# Nanobody mutants against a nickel-type superoxide dismutase maturation protease

The target is the nickel-type superoxide dismutase maturation protease from Colwelliaceae, or possibly one domain of it.

Target sequence: MLGFHFCKVRGMSMSPDIPENSYIFIVPWLRLRQLKEGSILKVFHPKHGFIVKSLAKIDRNGLFWLKGLHKSSMPIEKLGPVGKSQILGKVLLVFPPK

Starting nanobody, numbered sequentially rather than by an antibody scheme: EVQLVESGGGLVQPGGSLRLSCAASGFTFSSYFMSWVRQAPGKGLEWVAVIGDDGSNTDYVDSVKGRFTISRDNAKKSLYLQMNSLRAEDTAVYYCARYSDLLTSHPGDPYDVRGQGTLVTVSS

In silico complex, binder last:
């Protein structure tokens, strides 16, 4: 059950906006009605686990297409879309290391 | 010590059924998403099924949909895979795997714990 919570981020695909080892503060599902392109989301993916990505678009089938912010990020087509149930929350605050 | 121990594998004919079990110890089982993954001879690791921490959020690789059912019993700290209508291509070592609760910004190996595996051989 997802409420407000903190997570530590690994990996470079959201750098420099969310540096590796940042802590991020996640707001729950109710805020998802206000999602727009560029919103930063905590997502569960069966093959990739818990990931943080930027919302690129919502397609006409209601699926959410996700991207990283770093040049080394997996292309949007290779990551593929996710369903609404896979979106665990929106990043409200970022606390970089040191 | 965190441990996952799989059991229930064996030799079965095509069309047969098996039920795999995974006993978890050393961690708060009910707080983790769990998967079954498999490795066929000479192949890489393939994700098979996932279940969320409360038993919701189930999903399956397309090749097993309708035939396999993942479930969990949080009171018994156990994960299960009911495998029906088995086919030769289901032959593999099956691993119980725990998803890391660390958030990553890029794809990679999402599991931080796996068991030793249990062998399923489907052969006529």
């Amino acid at each position: 059950m997802l409420g407000f919570h903190f997570c530590k981020v690994r990996g470079m695909s959201m750098s420099p906006d969310i540096p590796e080892n940042s802590y991020i503060f996640i707001v729950p599902w109710l805020r998802l009605r206000q999602l727009k392109e560029g919103s930063i989301l905590k997502v569960f993916h069966p093959k990739h686990g818990f990931i943080v990505k930027s919302l690129a678009k919502i397609d006409r089938n209601g699926l959410f297409w996700l991207k990283g912010l770093h040049k080394s990020s997996m292309p949007i087509e290779k990551l593929g879309p996710v369903g609404k149930s896979q979106i665990l929350g929106k990043v409200l605050l970022v606390f970089p290391p040191k | 010590e965190v441990q996952l121990v799989e059991s229930g594998g064996g030799l079965v004919q095509p069309g047969g059924s098996l039920r795999l079990s995974c006993a978890a110890s050393g961690f708060t089982f009910s707080s983790y998403f769990m998967s079954w993954v498999r490795q066929a001879p000479g192949k890489g690791l393939e994700w098979v099924a996932v279940i969320g921490d409360d038993g919701s959020n189930t999903d399956y690789v397309d090749s097993v949909k309708g035939r396999f059912t993942i479930s969990r019993d949080n009171a018994k700290k156990s994960l299960y895979l009911q495998m029906n209508s088995l086919r030769a291509e289901d032959t593999a070592v099956y691993y119980c795997a725990r998803y890391s609760d660390l958030l990553t910004s890029h794809p990679g190996d999402p599991y931080d714990v796996r068991g030793q595996g249990t062998l399923v051989t489907v052969s006529s």

All structures and binding outcomes here are computed predictions, not laboratory measurements.

## The CDR3 loop and CDR1

What does p.Leu103Val do in CDR3, where the binder's leucine lies against target Cys7, Ile24, Lys42, Phe50, Ile51 and Val52?

The mutant is predicted to bind more tightly and becomes the parent, the design on which further swaps are built and judged. Valine gives up Ile24 but keeps the other contacts and the backbone hydrogen bonds to target Lys8 and Arg10. Its shorter, β-branched side chain may fit these largely hydrophobic strands better.

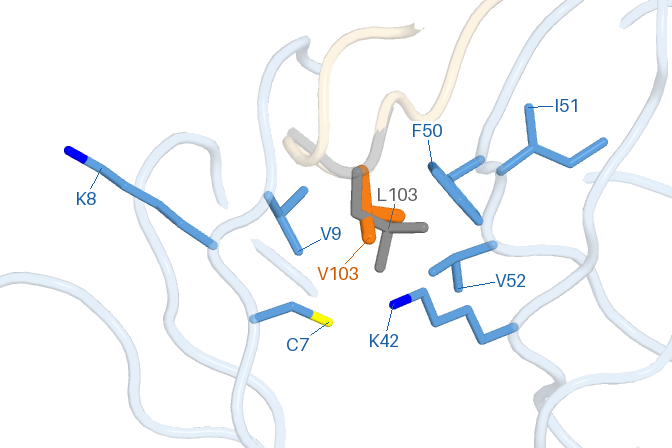
The p.Leu103Val swap, old side chain gray and new orange, with target residues including Cys7, Phe50 and Val52 in blue. Each close-up shows one of several predicted models, with close polar atoms joined by dashes; the discussion ignores those that don't recur across predictions.

What about p.Phe33Ile + p.Pro110His, when CDR1's Phe33 touches target Phe44 and Phe50, and CDR3's Pro110 touches target Lys47 and His48?

Predicted binding is far weaker, so the parent stays. No reliable bound arrangement emerges, and the effects of the two swaps cannot be separated.

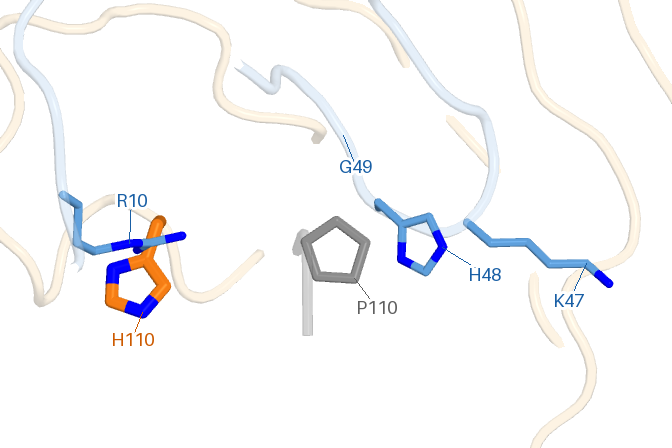
The p.Pro110His swap, laid onto the parent's pose near target Lys47, His48 and Gly49.

Does p.Ser100Arg + p.Gly108Ser matter, given that the serine grazes target Phe50 and the glycine grazes target Lys47 and His48?

Binding is predicted to be about the same, and neither swap is kept. Binder Leu102 gains a contact with target Arg10, but both new residues still only skim the surface, which probably explains the result.

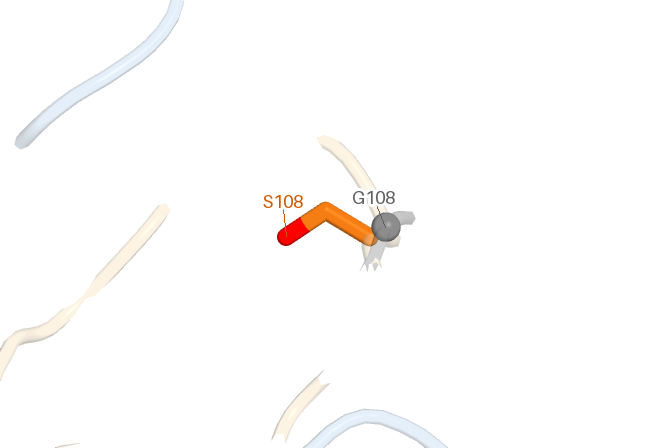
The p.Gly108Ser swap, with no target residue close enough to be drawn.

How does p.Pro110Tyr fare, replacing the proline beside target Lys47 and His48?

This mutant is predicted to bind far more weakly and is dropped. It cannot be placed on the target with confidence. Proline's compact, rigid ring may hold the loop in a shape that tyrosine cannot support.

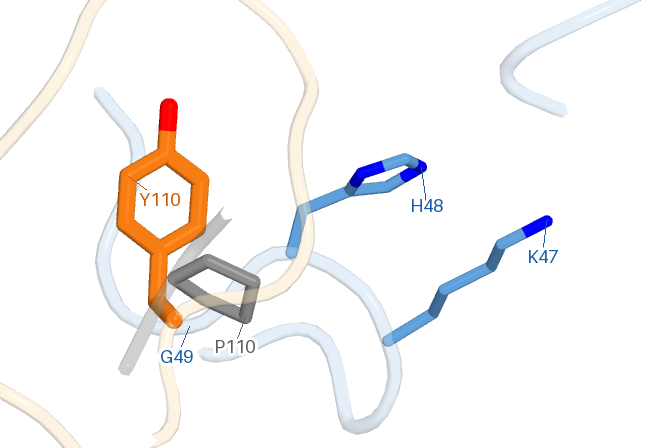
The p.Pro110Tyr swap beside target Lys47, His48 and Gly49.

And p.Phe33Val, which exchanges the ring resting on target Phe44 and Phe50?

The prediction is much weaker binding, and Phe33 stays. There is no dependable structure to inspect, but valine probably lacks the reach and flat surface needed to meet two aromatic rings.

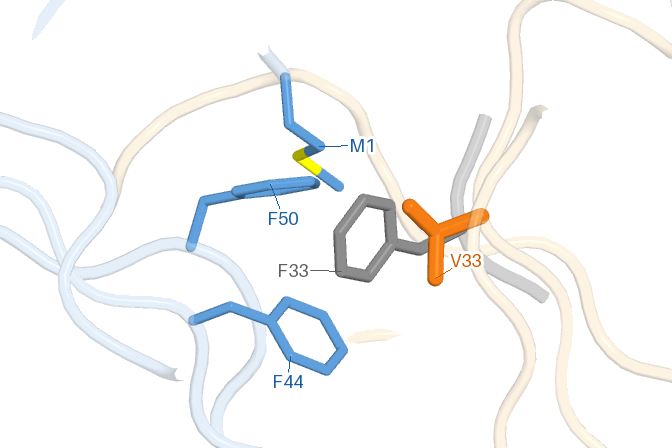
The p.Phe33Val swap with target Met1, Phe44 and Phe50.

What follows from p.Val103Trp + p.Ser105Phe, where valine sits among target Cys7, Ile51 and Val52, and serine hydrogen-bonds to target Arg10, Ser13 and Lys53?

The mutant is predicted to bind more weakly and is set aside. The binder shifts: Trp103 moves to target His5, while Phe105 takes over target Phe50, Ile51 and Val52. Binder Thr104 loses its backbone bond to target Phe50. Together, the bulky rings seem to push the loop out of register.

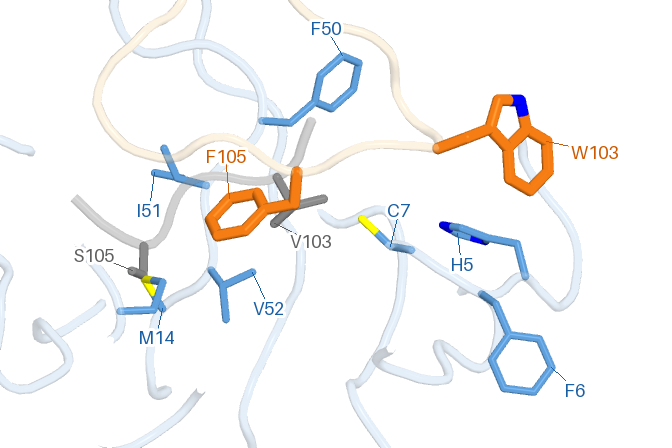
The p.Val103Trp + p.Ser105Phe swaps, with the old binder laid onto the new pose near target His5, Met14 and Phe50.

Does p.Leu102Asn, at a leucine leaning on target Lys8, make a difference?

Predicted binding hardly moves, and the parent is retained. Asparagine only brushes target Arg10 and Phe50, suggesting that the leucine's contact contributes little.

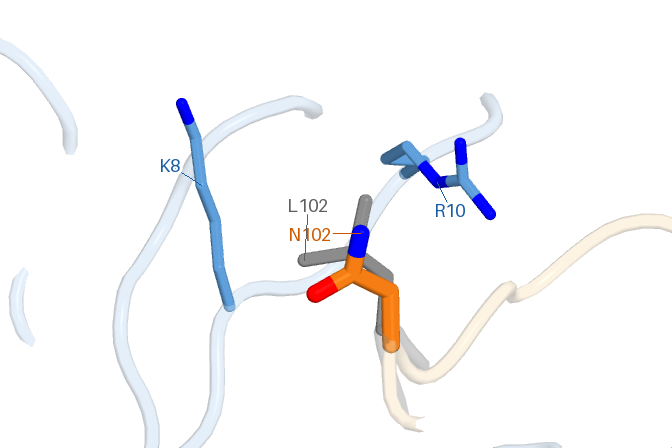
The p.Leu102Asn swap near target Lys8 and Arg10.

## CDR2 and the middle of CDR3

What happens with p.Asp53Trp, at a CDR2 aspartate that has no steady contact with the target?

Binding is predicted to weaken, so aspartate remains. Tryptophan reaches target Leu2 and Phe50, but binder Val50 loses touch with target Pro46. The added bulk may disturb the neighbouring fit.

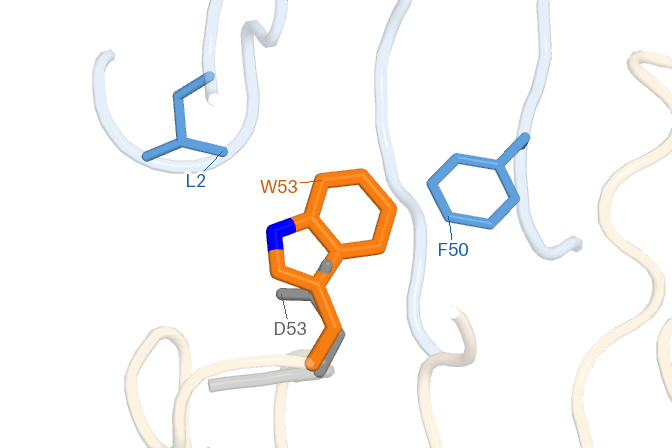
The p.Asp53Trp swap with target Leu2 and Phe50.

How about p.Leu102Glu + p.His106Pro, where leucine touches target Lys8 and histidine touches target Ser13?

Tighter binding is predicted, and both swaps enter the parent. Glu102 forms a salt bridge with target Arg10, and Pro106 rests against target His48 and Met74. Binder Val103 trades target Cys7 for Val9 and Met14, while binder Ser105 loses two backbone hydrogen bonds. Charge pairing, a stiffer loop or both could be responsible.

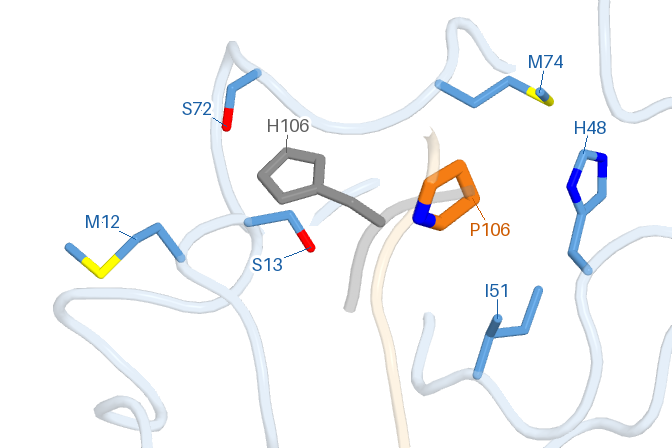
The p.His106Pro swap among target residues including Ser13, His48 and Met74.

What comes of p.Glu102Tyr + p.Thr104Asp, changing the glutamate paired with target Arg10 and the threonine whose backbone bonds to target Phe50?

The mutant is predicted to bind about as tightly as the parent and is not adopted. Tyr102 lies against target Lys8 and Arg10 without the salt bridge. Asp104 gains a salt bridge to target Lys53 and a hydrogen bond to target Ser13, while binder Ser105 loses its own bond to that serine. Gains and losses may cancel.

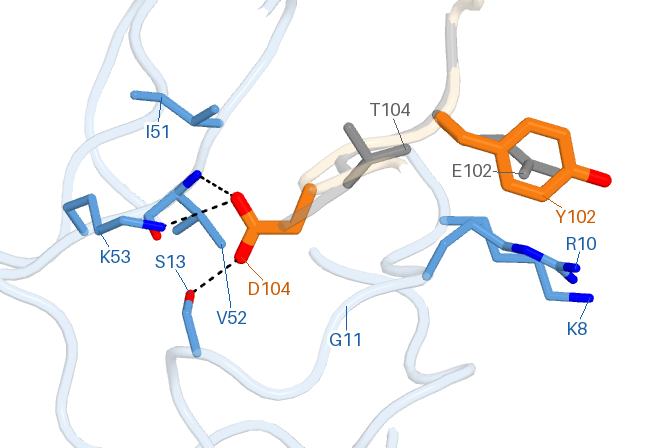
The p.Glu102Tyr + p.Thr104Asp swaps near target Lys8, Arg10, Ser13 and Lys53.

And p.Gly52Trp + p.Glu102Tyr, changing a CDR2 glycine with no lasting target contact and that same glutamate beside target Lys8 and Arg10?

This mutant is predicted to bind more tightly and takes over as parent. Trp52 meets target Phe44, Tyr102 lies along target Lys8 and Arg10, and binder Phe33 now reaches target Leu88. A larger aromatic cluster is a plausible reason, although neither swap is tested alone.

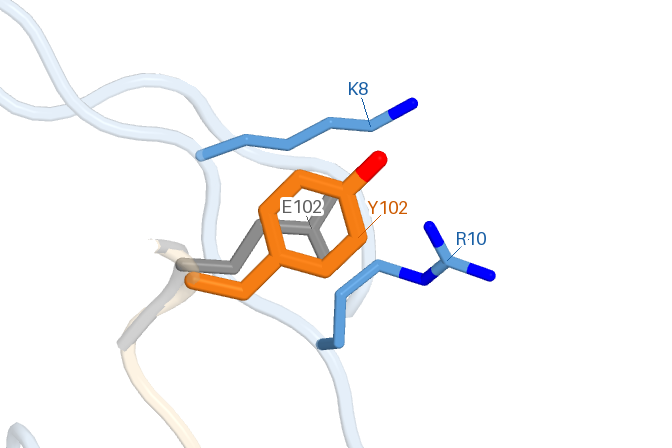
The p.Glu102Tyr swap beside target Lys8 and Arg10.

## CDR3 along the target's strands and loops

What does p.Val103Tyr + p.Pro110Ser do, with valine nestled among target Cys7, Val9, Met14 and Val52, and proline against target His48?

Far weaker binding is predicted, leaving the parent in place. Tyr103 makes only glancing contact and lacks valine's backbone bonds, while Ser110 hydrogen-bonds to the backbone of target Lys47 and His48. An oversized ring, a looser loop or both may be the cause.

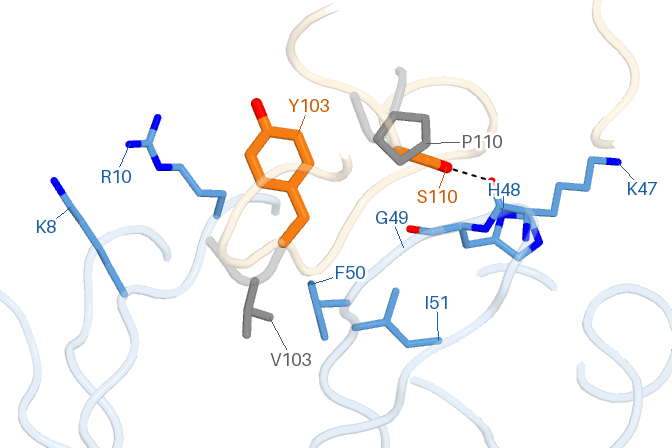
The p.Val103Tyr + p.Pro110Ser swaps near target Arg10, Lys47, His48 and Phe50.

How does p.Thr104Ser + p.Pro106Asp compare, when the threonine's backbone bonds to target Phe50 and the proline touches target His48?

Predicted binding is essentially level, and the parent stands. Ser104 keeps the backbone bond, Asp106 touches target Gly11, and binder Val103 loses target Val9 and Met14. Proline at 106 therefore appears dispensable in this setting.

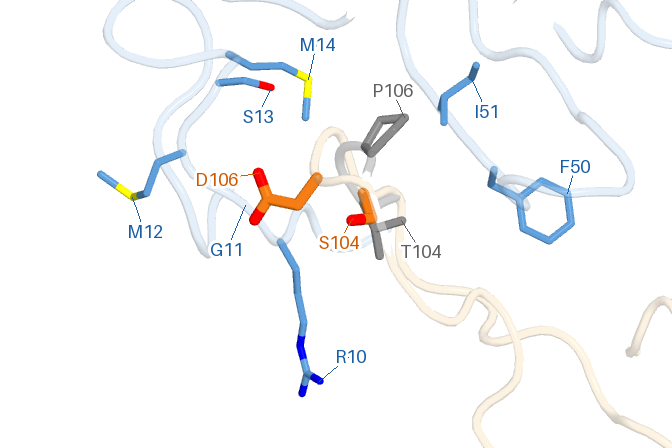
The p.Thr104Ser + p.Pro106Asp swaps near target Gly11, Met14 and Phe50.

What of p.Val103Asp, at the valine surrounded by target Cys7, Val9, Met14, Lys42, Phe50, Ile51 and Val52?

The mutant is predicted to bind more weakly, so valine stays. Aspartate retains only target Val52, and binder Tyr102 and Pro106 lose contacts too. Burying a charge in these mostly nonpolar surroundings is probably costly.

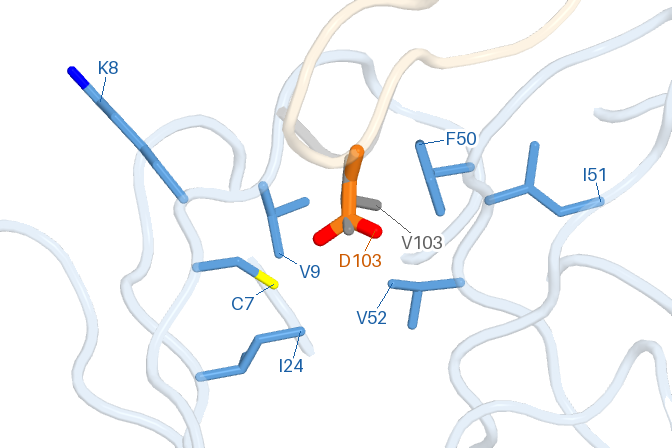
The p.Val103Asp swap among target residues including Cys7, Val9, Ile51 and Val52.

Does p.Thr104Ser matter on its own, at the residue whose backbone pairs with target Phe50?

No appreciable change in binding is predicted, and threonine is kept. Serine makes the same bond, suggesting that this position works mainly through its backbone.

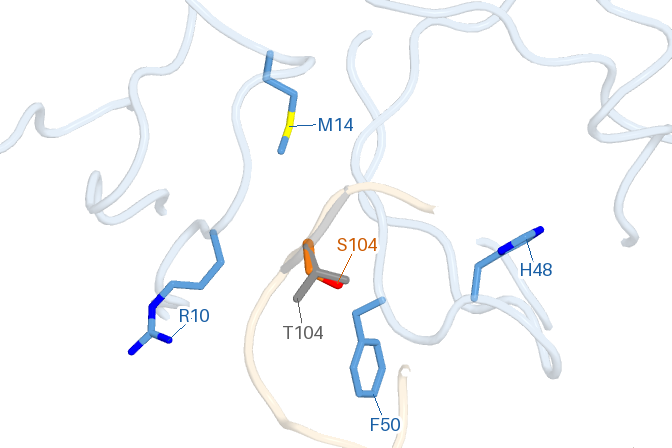
The p.Thr104Ser swap with target Arg10, Met14, His48 and Phe50.

What about p.Tyr102Trp, where tyrosine lies along target Lys8 and Arg10?

The two designs are predicted to bind similarly, and tyrosine remains. Tryptophan touches the same pair, so its larger ring apparently adds little.

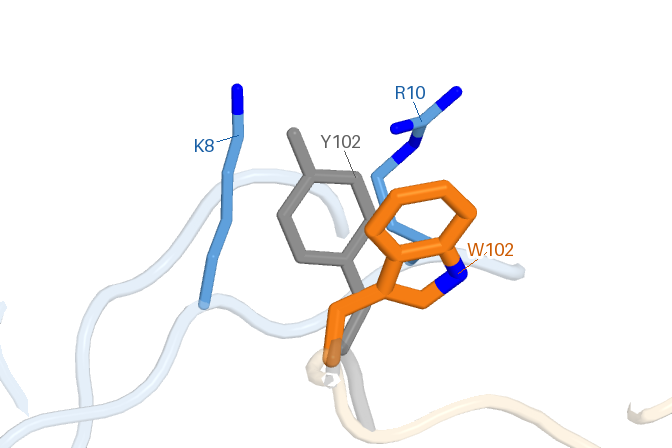
The p.Tyr102Trp swap beside target Lys8 and Arg10.

## The whole interface

The best design overall carries p.Gly52Trp + p.Leu102Tyr + p.Leu103Val + p.His106Pro. It is predicted to bind far more tightly than the start, with moderate confidence in the modelled interface.

Its sequence: EVQLVESGGGLVQPGGSLRLSCAASGFTFSSYFMSWVRQAPGKGLEWVAVIWDDGSNTDYVDSVKGRFTISRDNAKKSLYLQMNSLRAEDTAVYYCARYSDYVTSPPGDPYDVRGQGTLVTVSS

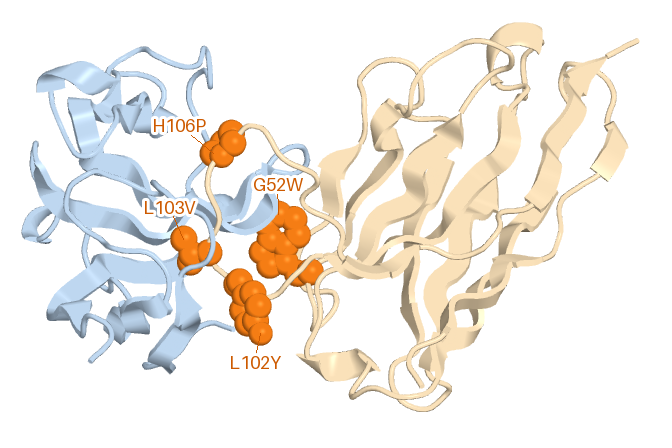
The whole complex, target pale blue and binder pale orange, with side chains that differ from the start as orange spheres.

What does this target want from a binder?

The predictions favor a compact hydrophobic residue at binder position 103, with valine the best of those tried. It fits among target Cys7, Val9, Met14, Ile51 and Val52, while the backbone of binder residues 103 and 104 bonds to target Lys8, Arg10 and Phe50. They also favor phenylalanine at 33, against target Phe44 and Phe50, and proline at 110, beside target His48.

Binder Trp52, favored together with Tyr102, extends the aromatic cluster. Binder Trp47, Val50 and Tyr99 surround target Pro46, though none is varied. Binder positions 100, 102, 104, 106 and 108 appear more tolerant.

The predictions argue against aspartate at 103, valine at 33, tyrosine at 110 and tryptophan at 53. Large rings at 103 or 105 also look unfavorable, though they appear only in double mutants. Extra contacts alone do not ensure tighter predicted binding, especially when they displace existing ones.